Engineer: The target is a cystatin-like fold lipoprotein from an unclassified Halobacillus.

Target sequence: MKKWLVLVLLGALALGACSPSYDQEIEEVIEKENKSLQEPGVKKDIETLEREDAQIAVYEDGKYIKIAYMIRSDHEADSLYESSDNGYEINASNDLKKQLNSMEPDYTENMEDS

Starting binder sequence: SREELRSTLLDTDMNLHQILFSNLNKLARTASEIAATSDGARLKELRAAYAMYQERIKETRRMTDEVNAMIDEVEQ

Folding the sequences together gives this model.
């Protein structure tokens, strides 16, 4: 095999491998939201939240993750998670949720077409 | 309006359950640290934190009961 062909293959692999991924972070947030949903007495119409049913936005290189989903047929939940040394934790600040809505996310998933 | 109040109560209900779960996790982590620690001064601090998280959980459950009763009344 020619040396230049090996360099092209390595270059192509490096380009494909450089894409950022938030999969682990998003899965942690979805798992934690589901643990909260399983608490007795939550007012909900769903048994579990599936990742494909959540609108997801990641901000500031994973520092913040917002999820939005229909917790009841007539009510949308909007949850904000913040990264810490112990993983993602809920942040109940409505002001921060509104501020993030006006910012450009680093990654989005399942966003509704307008 | 009644619909705005209902929406606010449903948001509050979910927020309280998220806070409850967060403190249950902190309680579990503190219990694990107590089990792994032999230093008496550290154990005293960890047991105080454990009691604090227990009180937060108790208060959060009380608030959840109140919010749930308000939702039931509004949806009546």
């Amino acid at each position: 095999m020619k040396k230049w062909l090996v360099l092209v293959l390595l270059g192509a692999l490096a380009l494909g491998a450089c894409s950022p991924s938030y999969d682990q972070e998003i899965e942690e947030v979805i798992e934690k939201e589901n643990k909260s949903l399983q608490e007795p007495g939550v007012k909900k119409d769903i048994e579990t939240l599936e990742r494909e049913d959540a609108q997801i936005a990641v901000y500031e290189d994973g520092k913040y993750i917002k999820i939005a989903y229909m917790i009841r047929s007539d009510h949308e939940a909007d949850s904000l998670y913040e990264s810490s040394d112990n993983g993602y934790e809920i942040n109940a600040s409505n002001d921060l949720k509104k501020q993030l809505n006006s910012m450009e996310p680093d990654y989005t998933e399942n966003m509704e077409d307008s | 309006s009644r619909e705005e109040l209902r929406s606010t109560l449903l948001d509050t209900d979910m927020n309280l359950h998220q806070i409850l779960f967060s403190n249950l996790n902190k309680l579990a982590r503190t219990a694990s640290e107590i089990a792994a620690t032999s230093d008496g001064a550290r154990l005293k601090e960890l047991r105080a934190a454990y009691a604090m998280y227990q009180e937060r959980i108790k208060e959060t459950r009380r608030m959840t009961d109140e919010v749930n009763a308000m939702i039931d009344e509004v949806e009546q």

Every structure and binding effect here is computed rather than measured.

What happens with valine in place of the binder's Ile71 and tryptophan in place of its Glu75?

Analyst: Predicted binding is about the same. Both sit on the binder's second helix. Valine rests against the target's Lys43 as isoleucine does, while tryptophan gives up a salt bridge to target Arg72 and finds no steady partner. Contacts come and go on the first helix too, perhaps balancing out. The starting design remains the parent.

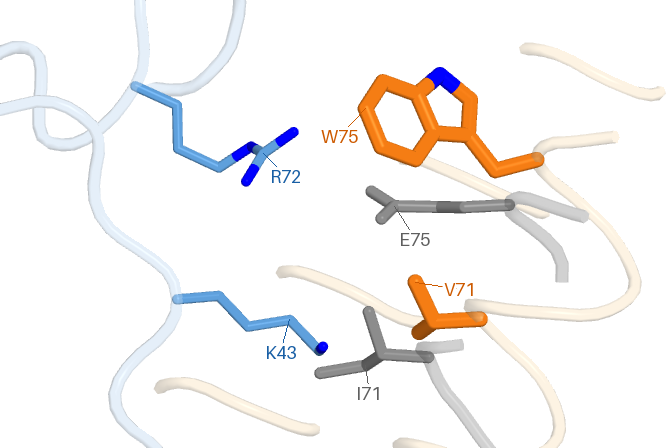
Valine in place of Ile71 and tryptophan in place of Glu75 near target Lys43 and Arg72, with old side chains gray, new ones orange and target residues blue. Dashes in these pictures mark polar contacts in a single prediction; the text follows the consensus of the predictions, so the two can differ.

Engineer: What about glutamine in place of Asp13 and asparagine in place of Gln18, on the binder's first helix?

Analyst: Predicted binding is stronger, and this variant becomes the parent. Asp13 hydrogen-bonds to the backbone of target Lys43; the longer, neutral glutamine reaches the backbone of Gly41 and lies against Val42 and Lys43 in the same loop. Asn18 loses hydrogen bonds to target Glu33 and Ser79 but stays against Ile90, and the binder's His17 gains hydrogen bonds to target Ser36. A closer fit along the loop may help, though neither mutation can be credited alone.

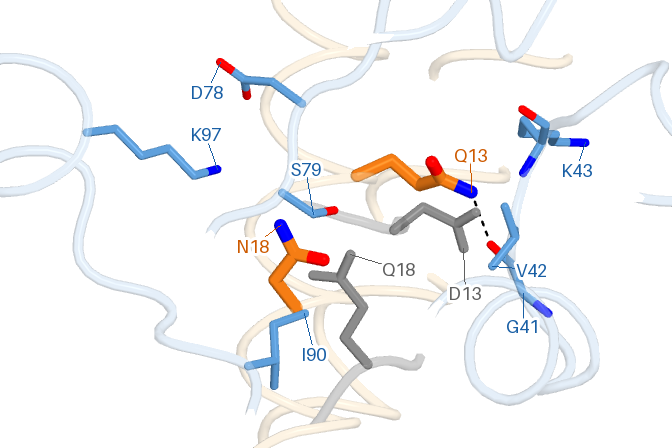
Glutamine in place of Asp13 and asparagine in place of Gln18, with target Gly41, Val42, Lys43, Ser79 and Ile90.

Engineer: And phenylalanine in place of the binder's Arg6, with alanine in place of Leu24?

Analyst: Predicted binding is far weaker, so the parent stays. In the parent, Arg6 forms a salt bridge with target Asp74, and Leu24 leans on target Glu39. The mutations remove a charge and a sizeable side chain from the first helix, but the variant cannot be placed reliably, so there are no new contacts to explain the drop.

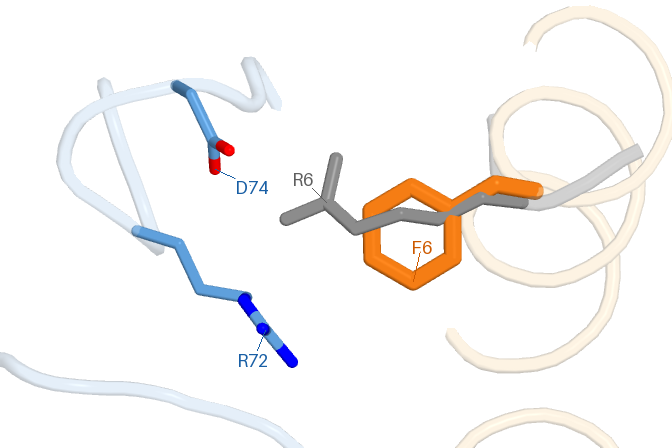
Phenylalanine in place of Arg6, overlaid on the parent's pose beside target Arg72 and Asp74.

Engineer: How does the binder fare with alanine in place of Leu10 and aspartate in place of Asn18?

Analyst: Its predicted binding is much weaker, and its position on the target is uncertain. The parent's Leu10 nestles among target Lys43, Arg72 and His75, and its Asn18 touches target Ile90. Alanine could leave a gap, and aspartate could be repelled by target Asp78. Neither mutation is kept.

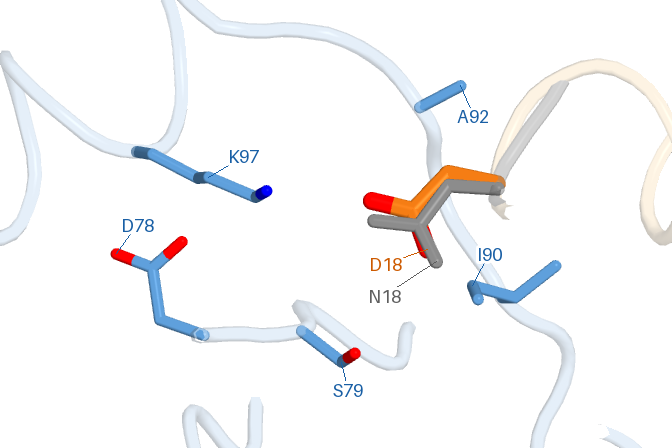
Aspartate in place of Asn18, overlaid on the parent's pose near target Asp78, Ser79 and Ile90.

Engineer: What of valine in place of the binder's Ile19 and leucine in place of Asp72?

Analyst: This pair makes predicted binding far weaker and is dropped. Valine sits against target Ala92, which isoleucine only grazes. Leucine, however, cannot keep the salt bridge from Asp72 to target Lys43, and the binder's Gln13 and Asn68 lose their hydrogen bonds to the backbone of target Gly41. A loosened hold on that loop is the likelier cause.

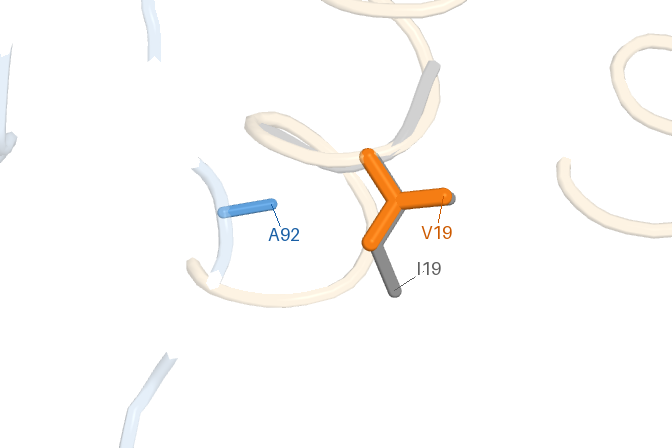
Valine in place of Ile19 beside target Ala92.

Engineer: Suppose the binder has phenylalanine in place of Arg6 and histidine in place of Gln13?

Analyst: Predicted binding is weaker, so the parent stands. Phenylalanine loses the salt bridge to target Asp74 and hardly reaches the surface. Histidine still lies against target Val42 and Lys43, but bonds to the backbone of Lys43 instead of Gly41. Its ring may fit the loop less well than a flexible amide, although either mutation could be responsible.

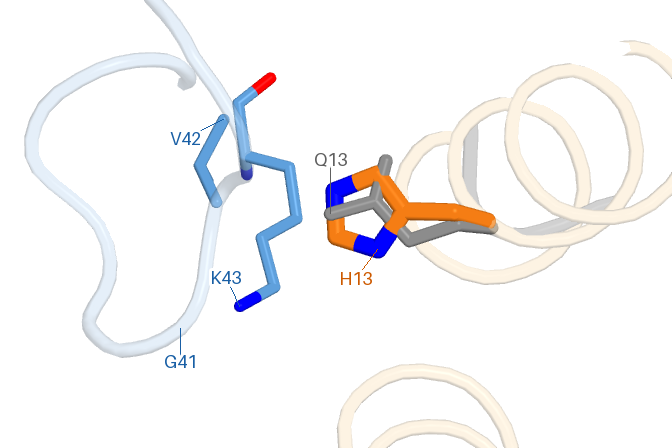
Histidine in place of Gln13, with target Gly41, Val42 and Lys43.

Engineer: And alanine in place of the binder's Leu10, with asparagine in place of Asp72?

Analyst: Predicted binding is far weaker, with no dependable pose, and the variant is set aside. In the parent, both residues engage target Lys43, Leu10 through packing and Asp72 through charge. Each position has now figured in another large loss, which suggests that both matter, but neither is changed on its own.

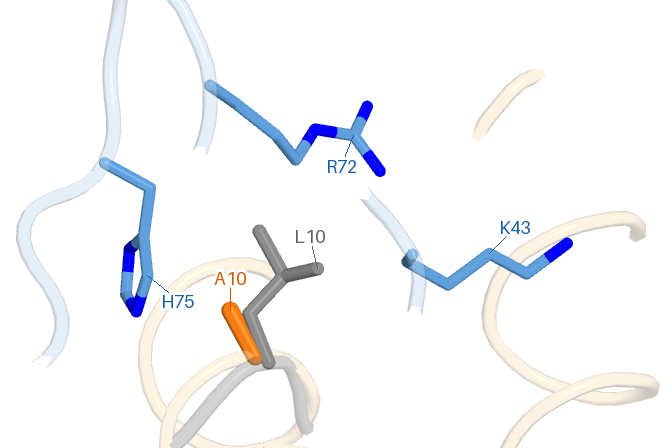
Alanine in place of Leu10, overlaid on the parent's pose among target Lys43, Arg72 and His75.

Engineer: What comes of leucine in place of the binder's Asn23 and lysine in place of Leu24?

Analyst: The variant has stronger predicted binding and becomes the parent. Position 23 makes no lasting contact with the target before or after. Where Leu24 merely rests on target Glu39, lysine forms a salt bridge with it. Matching that negative charge is the plausible gain, though leucine might contribute by favoring a helix more than asparagine does.

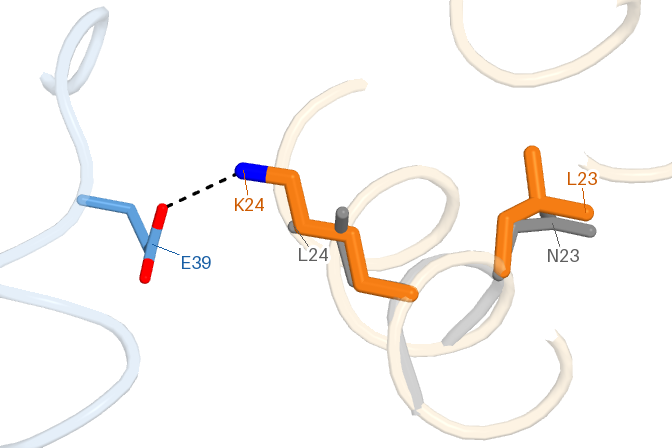
Leucine in place of Asn23 and lysine in place of Leu24, with target Glu39.

Engineer: How about histidine in place of the binder's Ser7 and methionine in place of Leu10?

Analyst: Predicted binding comes out weaker, and the parent is retained. Histidine settles against target His75, which serine only brushes, and methionine keeps leucine's partners. But the binder's Gln13 loses its contact with target Val42 and its backbone hydrogen bond to Lys43, while the binder's Glu75 comes near the like-charged target Asp74. The longer side chains may shift the binder unfavorably.

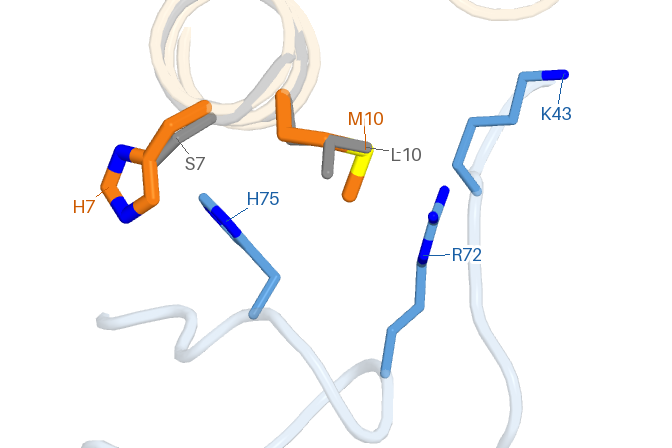
Histidine in place of Ser7 and methionine in place of Leu10, with target Lys43, Arg72 and His75.

Engineer: What about serine in place of the binder's Asn15 and glutamate in place of Ile19?

Analyst: Predicted binding is essentially unchanged, so neither is adopted. Serine turns a glancing contact with target Asn94 into a hydrogen bond, and glutamate touches target Ala92 as isoleucine does. The binder's Asn18 also gains bonds to target Asp78 and Ser79. These may only repay the cost of taking polar groups out of water.

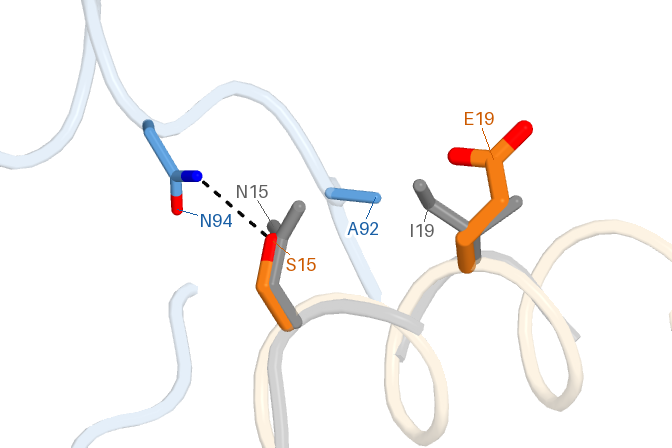
Serine in place of Asn15 and glutamate in place of Ile19, with target Ala92 and Asn94.

Engineer: And phenylalanine in place of the binder's Met14, with methionine in place of Phe21?

Analyst: Together they give stronger predicted binding, making a new parent. Phe14 lies on the same target strand residues as methionine, Ile71 and Ala77, and its rigid ring may cover that hydrophobic patch better. Met21 keeps target Ser36 but trades Lys32 and Ile90 for Glu39. The binder's His17 and Leu20 gain packing on target Ser36 and Glu39 respectively, and its Asn18 bonds to the backbone of target Asp78. The two mutations' shares cannot be separated.

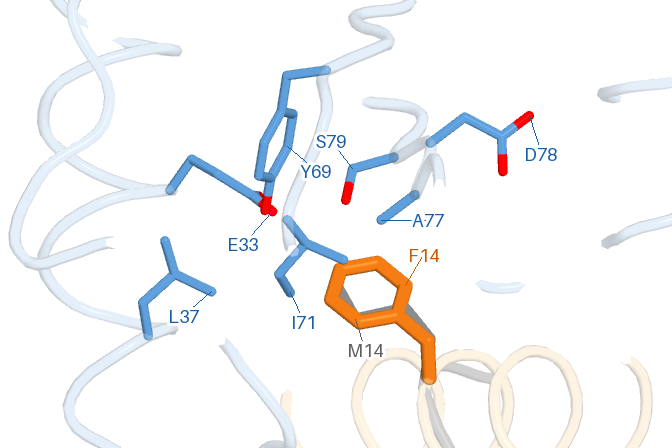
Phenylalanine in place of Met14, with target Leu37, Tyr69, Ile71 and Ala77.

Engineer: What do lysine in place of the binder's Arg29 and aspartate in place of Glu75 do?

Analyst: They leave predicted binding about level, and the parent stays. Each keeps its charge and its salt bridge, position 29 to target Glu89 and position 75 to target Arg72. The binder's Arg6 loses its bridge to target Asp74 at no evident cost.

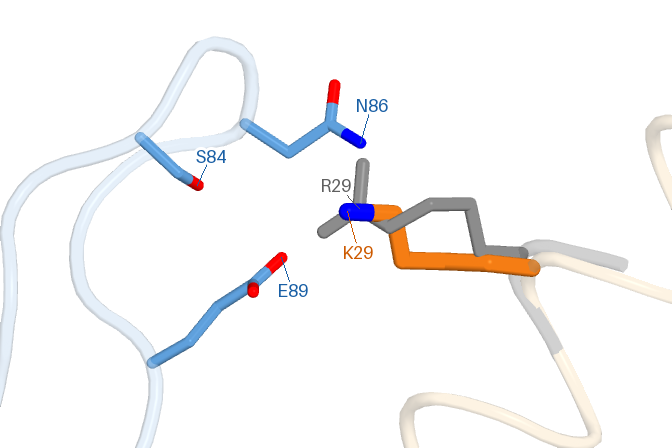
Lysine in place of Arg29, with target Ser84, Asn86 and Glu89.

Engineer: Suppose the binder takes tryptophan in place of Arg6 and glutamate in place of Ile71?

Analyst: Predicted binding is weaker, so both are discarded. Tryptophan replaces the salt bridge to target Asp74 with a hydrogen bond. Glutamate touches target Lys43 as isoleucine does, without forming a salt bridge. The binder's Gln13 and Asn68 stop packing on that lysine, and its Glu75 loses the bridge to target Arg72. Possibly the lysine's hydrocarbon stem prefers a nonpolar neighbor here, which would fit the tolerance of valine.

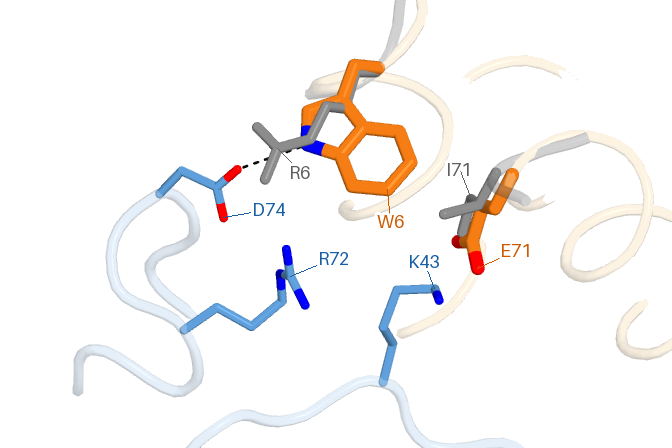
Tryptophan in place of Arg6 and glutamate in place of Ile71, with target Lys43, Arg72 and Asp74.

Engineer: How about asparagine in place of the binder's Arg6 and alanine in place of Arg29?

Analyst: Predicted binding hardly moves, and the parent is kept. The salt bridges to target Asp74 and Glu89 disappear, and neither new residue holds a contact. Those bridges seem to add little overall, perhaps partly because Arg6 also sits near the positive target Arg72.

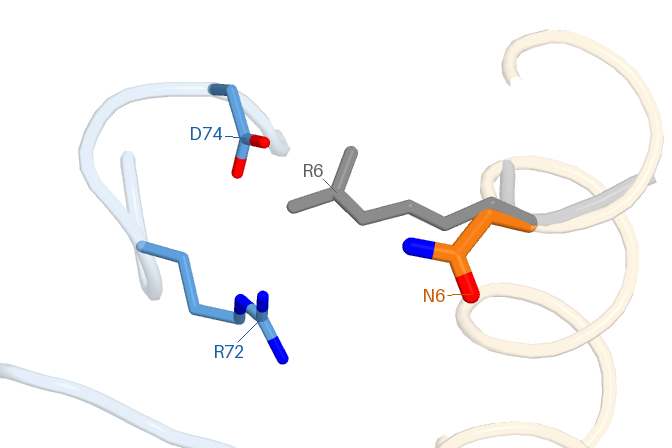
Asparagine in place of Arg6 near target Arg72 and Asp74.

Engineer: And glutamine in place of the binder's Asp11, with tyrosine in place of Met21?

Analyst: That variant shows weaker predicted binding and is not carried forward. Glutamine loses the hydrogen bond to target His75. Tyrosine bonds to the backbone of target Lys32 and touches Ser36 and Ile90, but leaves Glu39. The binder's His17, Asn18 and Leu20 lose their recently gained contacts, though Asn18 picks up target Ser79. The resemblance to Phe21 suggests that a ring here seats the helix less well, but losing Asp11 could matter as much.

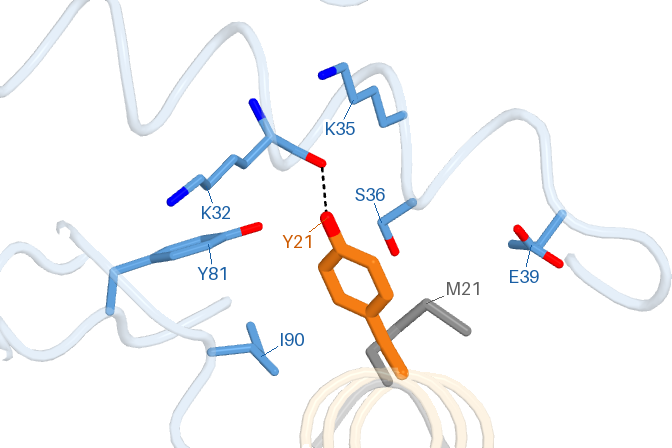
Tyrosine in place of Met21, with target Lys32, Ser36, Glu39 and Ile90.

Engineer: What happens with asparagine in place of the binder's Arg6 and arginine in place of Gln13?

Analyst: Predicted binding is weaker, so the parent holds. Asparagine only skims target Asp74. Arginine keeps the backbone bond to target Gly41 but loses the one to Lys43, along with packing on Val42 and Lys43. The binder's Leu10 and Asn68 also lose contacts with that loop. Since Asn6 is tolerated alongside Ala29, Arg13 is the likelier cause, perhaps through its length or its charge.

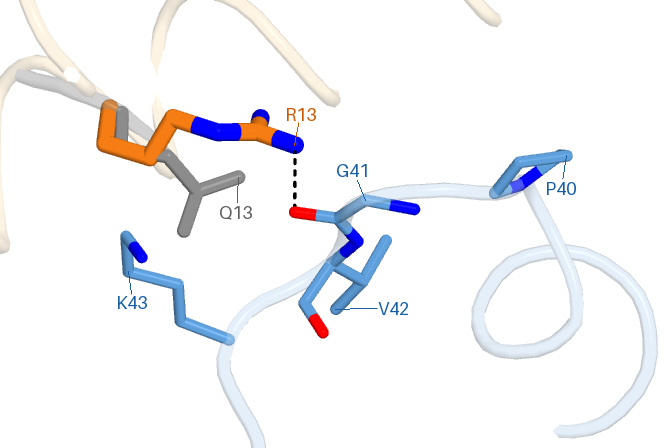
Arginine in place of Gln13, with target Pro40, Gly41, Val42 and Lys43.

Engineer: Which design is best overall?

Analyst: The current parent, whose predicted binding is far stronger than the starting design's, with a confidently modelled interface. It carries Gln13, Phe14, Asn18, Met21, Leu23 and Lys24.

Final binder sequence: SREELRSTLLDTQFNLHNILMSLKNKLARTASEIAATSDGARLKELRAAYAMYQERIKETRRMTDEVNAMIDEVEQ

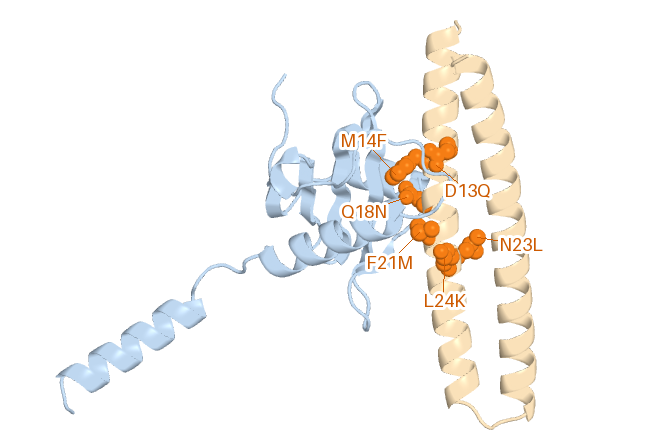
The final complex, with the target pale blue, the binder pale orange and side chains that differ from the start as orange spheres.

Engineer: So what does this target want from a binder?

Analyst: The mutations come in pairs, so each position's role is inferred. The predictions favor a close hold on the target's loop from Glu39 to Lys43. On the binder, that means glutamine at 13 for the loop's backbone, a positive side chain at 24 for target Glu39, and an acid at 72 with a nonpolar residue at 71 for target Lys43. Along the binder's first helix, they favor leucine at 10, an aromatic ring at 14 paired with flexible methionine at 21, and a neutral amide at 18, with Asp11 and His17 supplying hydrogen bonds.

Binder positions 6, 29 and 75 can give up their salt bridges in some variants at little predicted cost, and extra hydrogen bonds do not necessarily help. The predictions disfavor variants that shrink the binder's Leu10, neutralize Asp72, put histidine or arginine at 13, or place an acid at 18 or 71.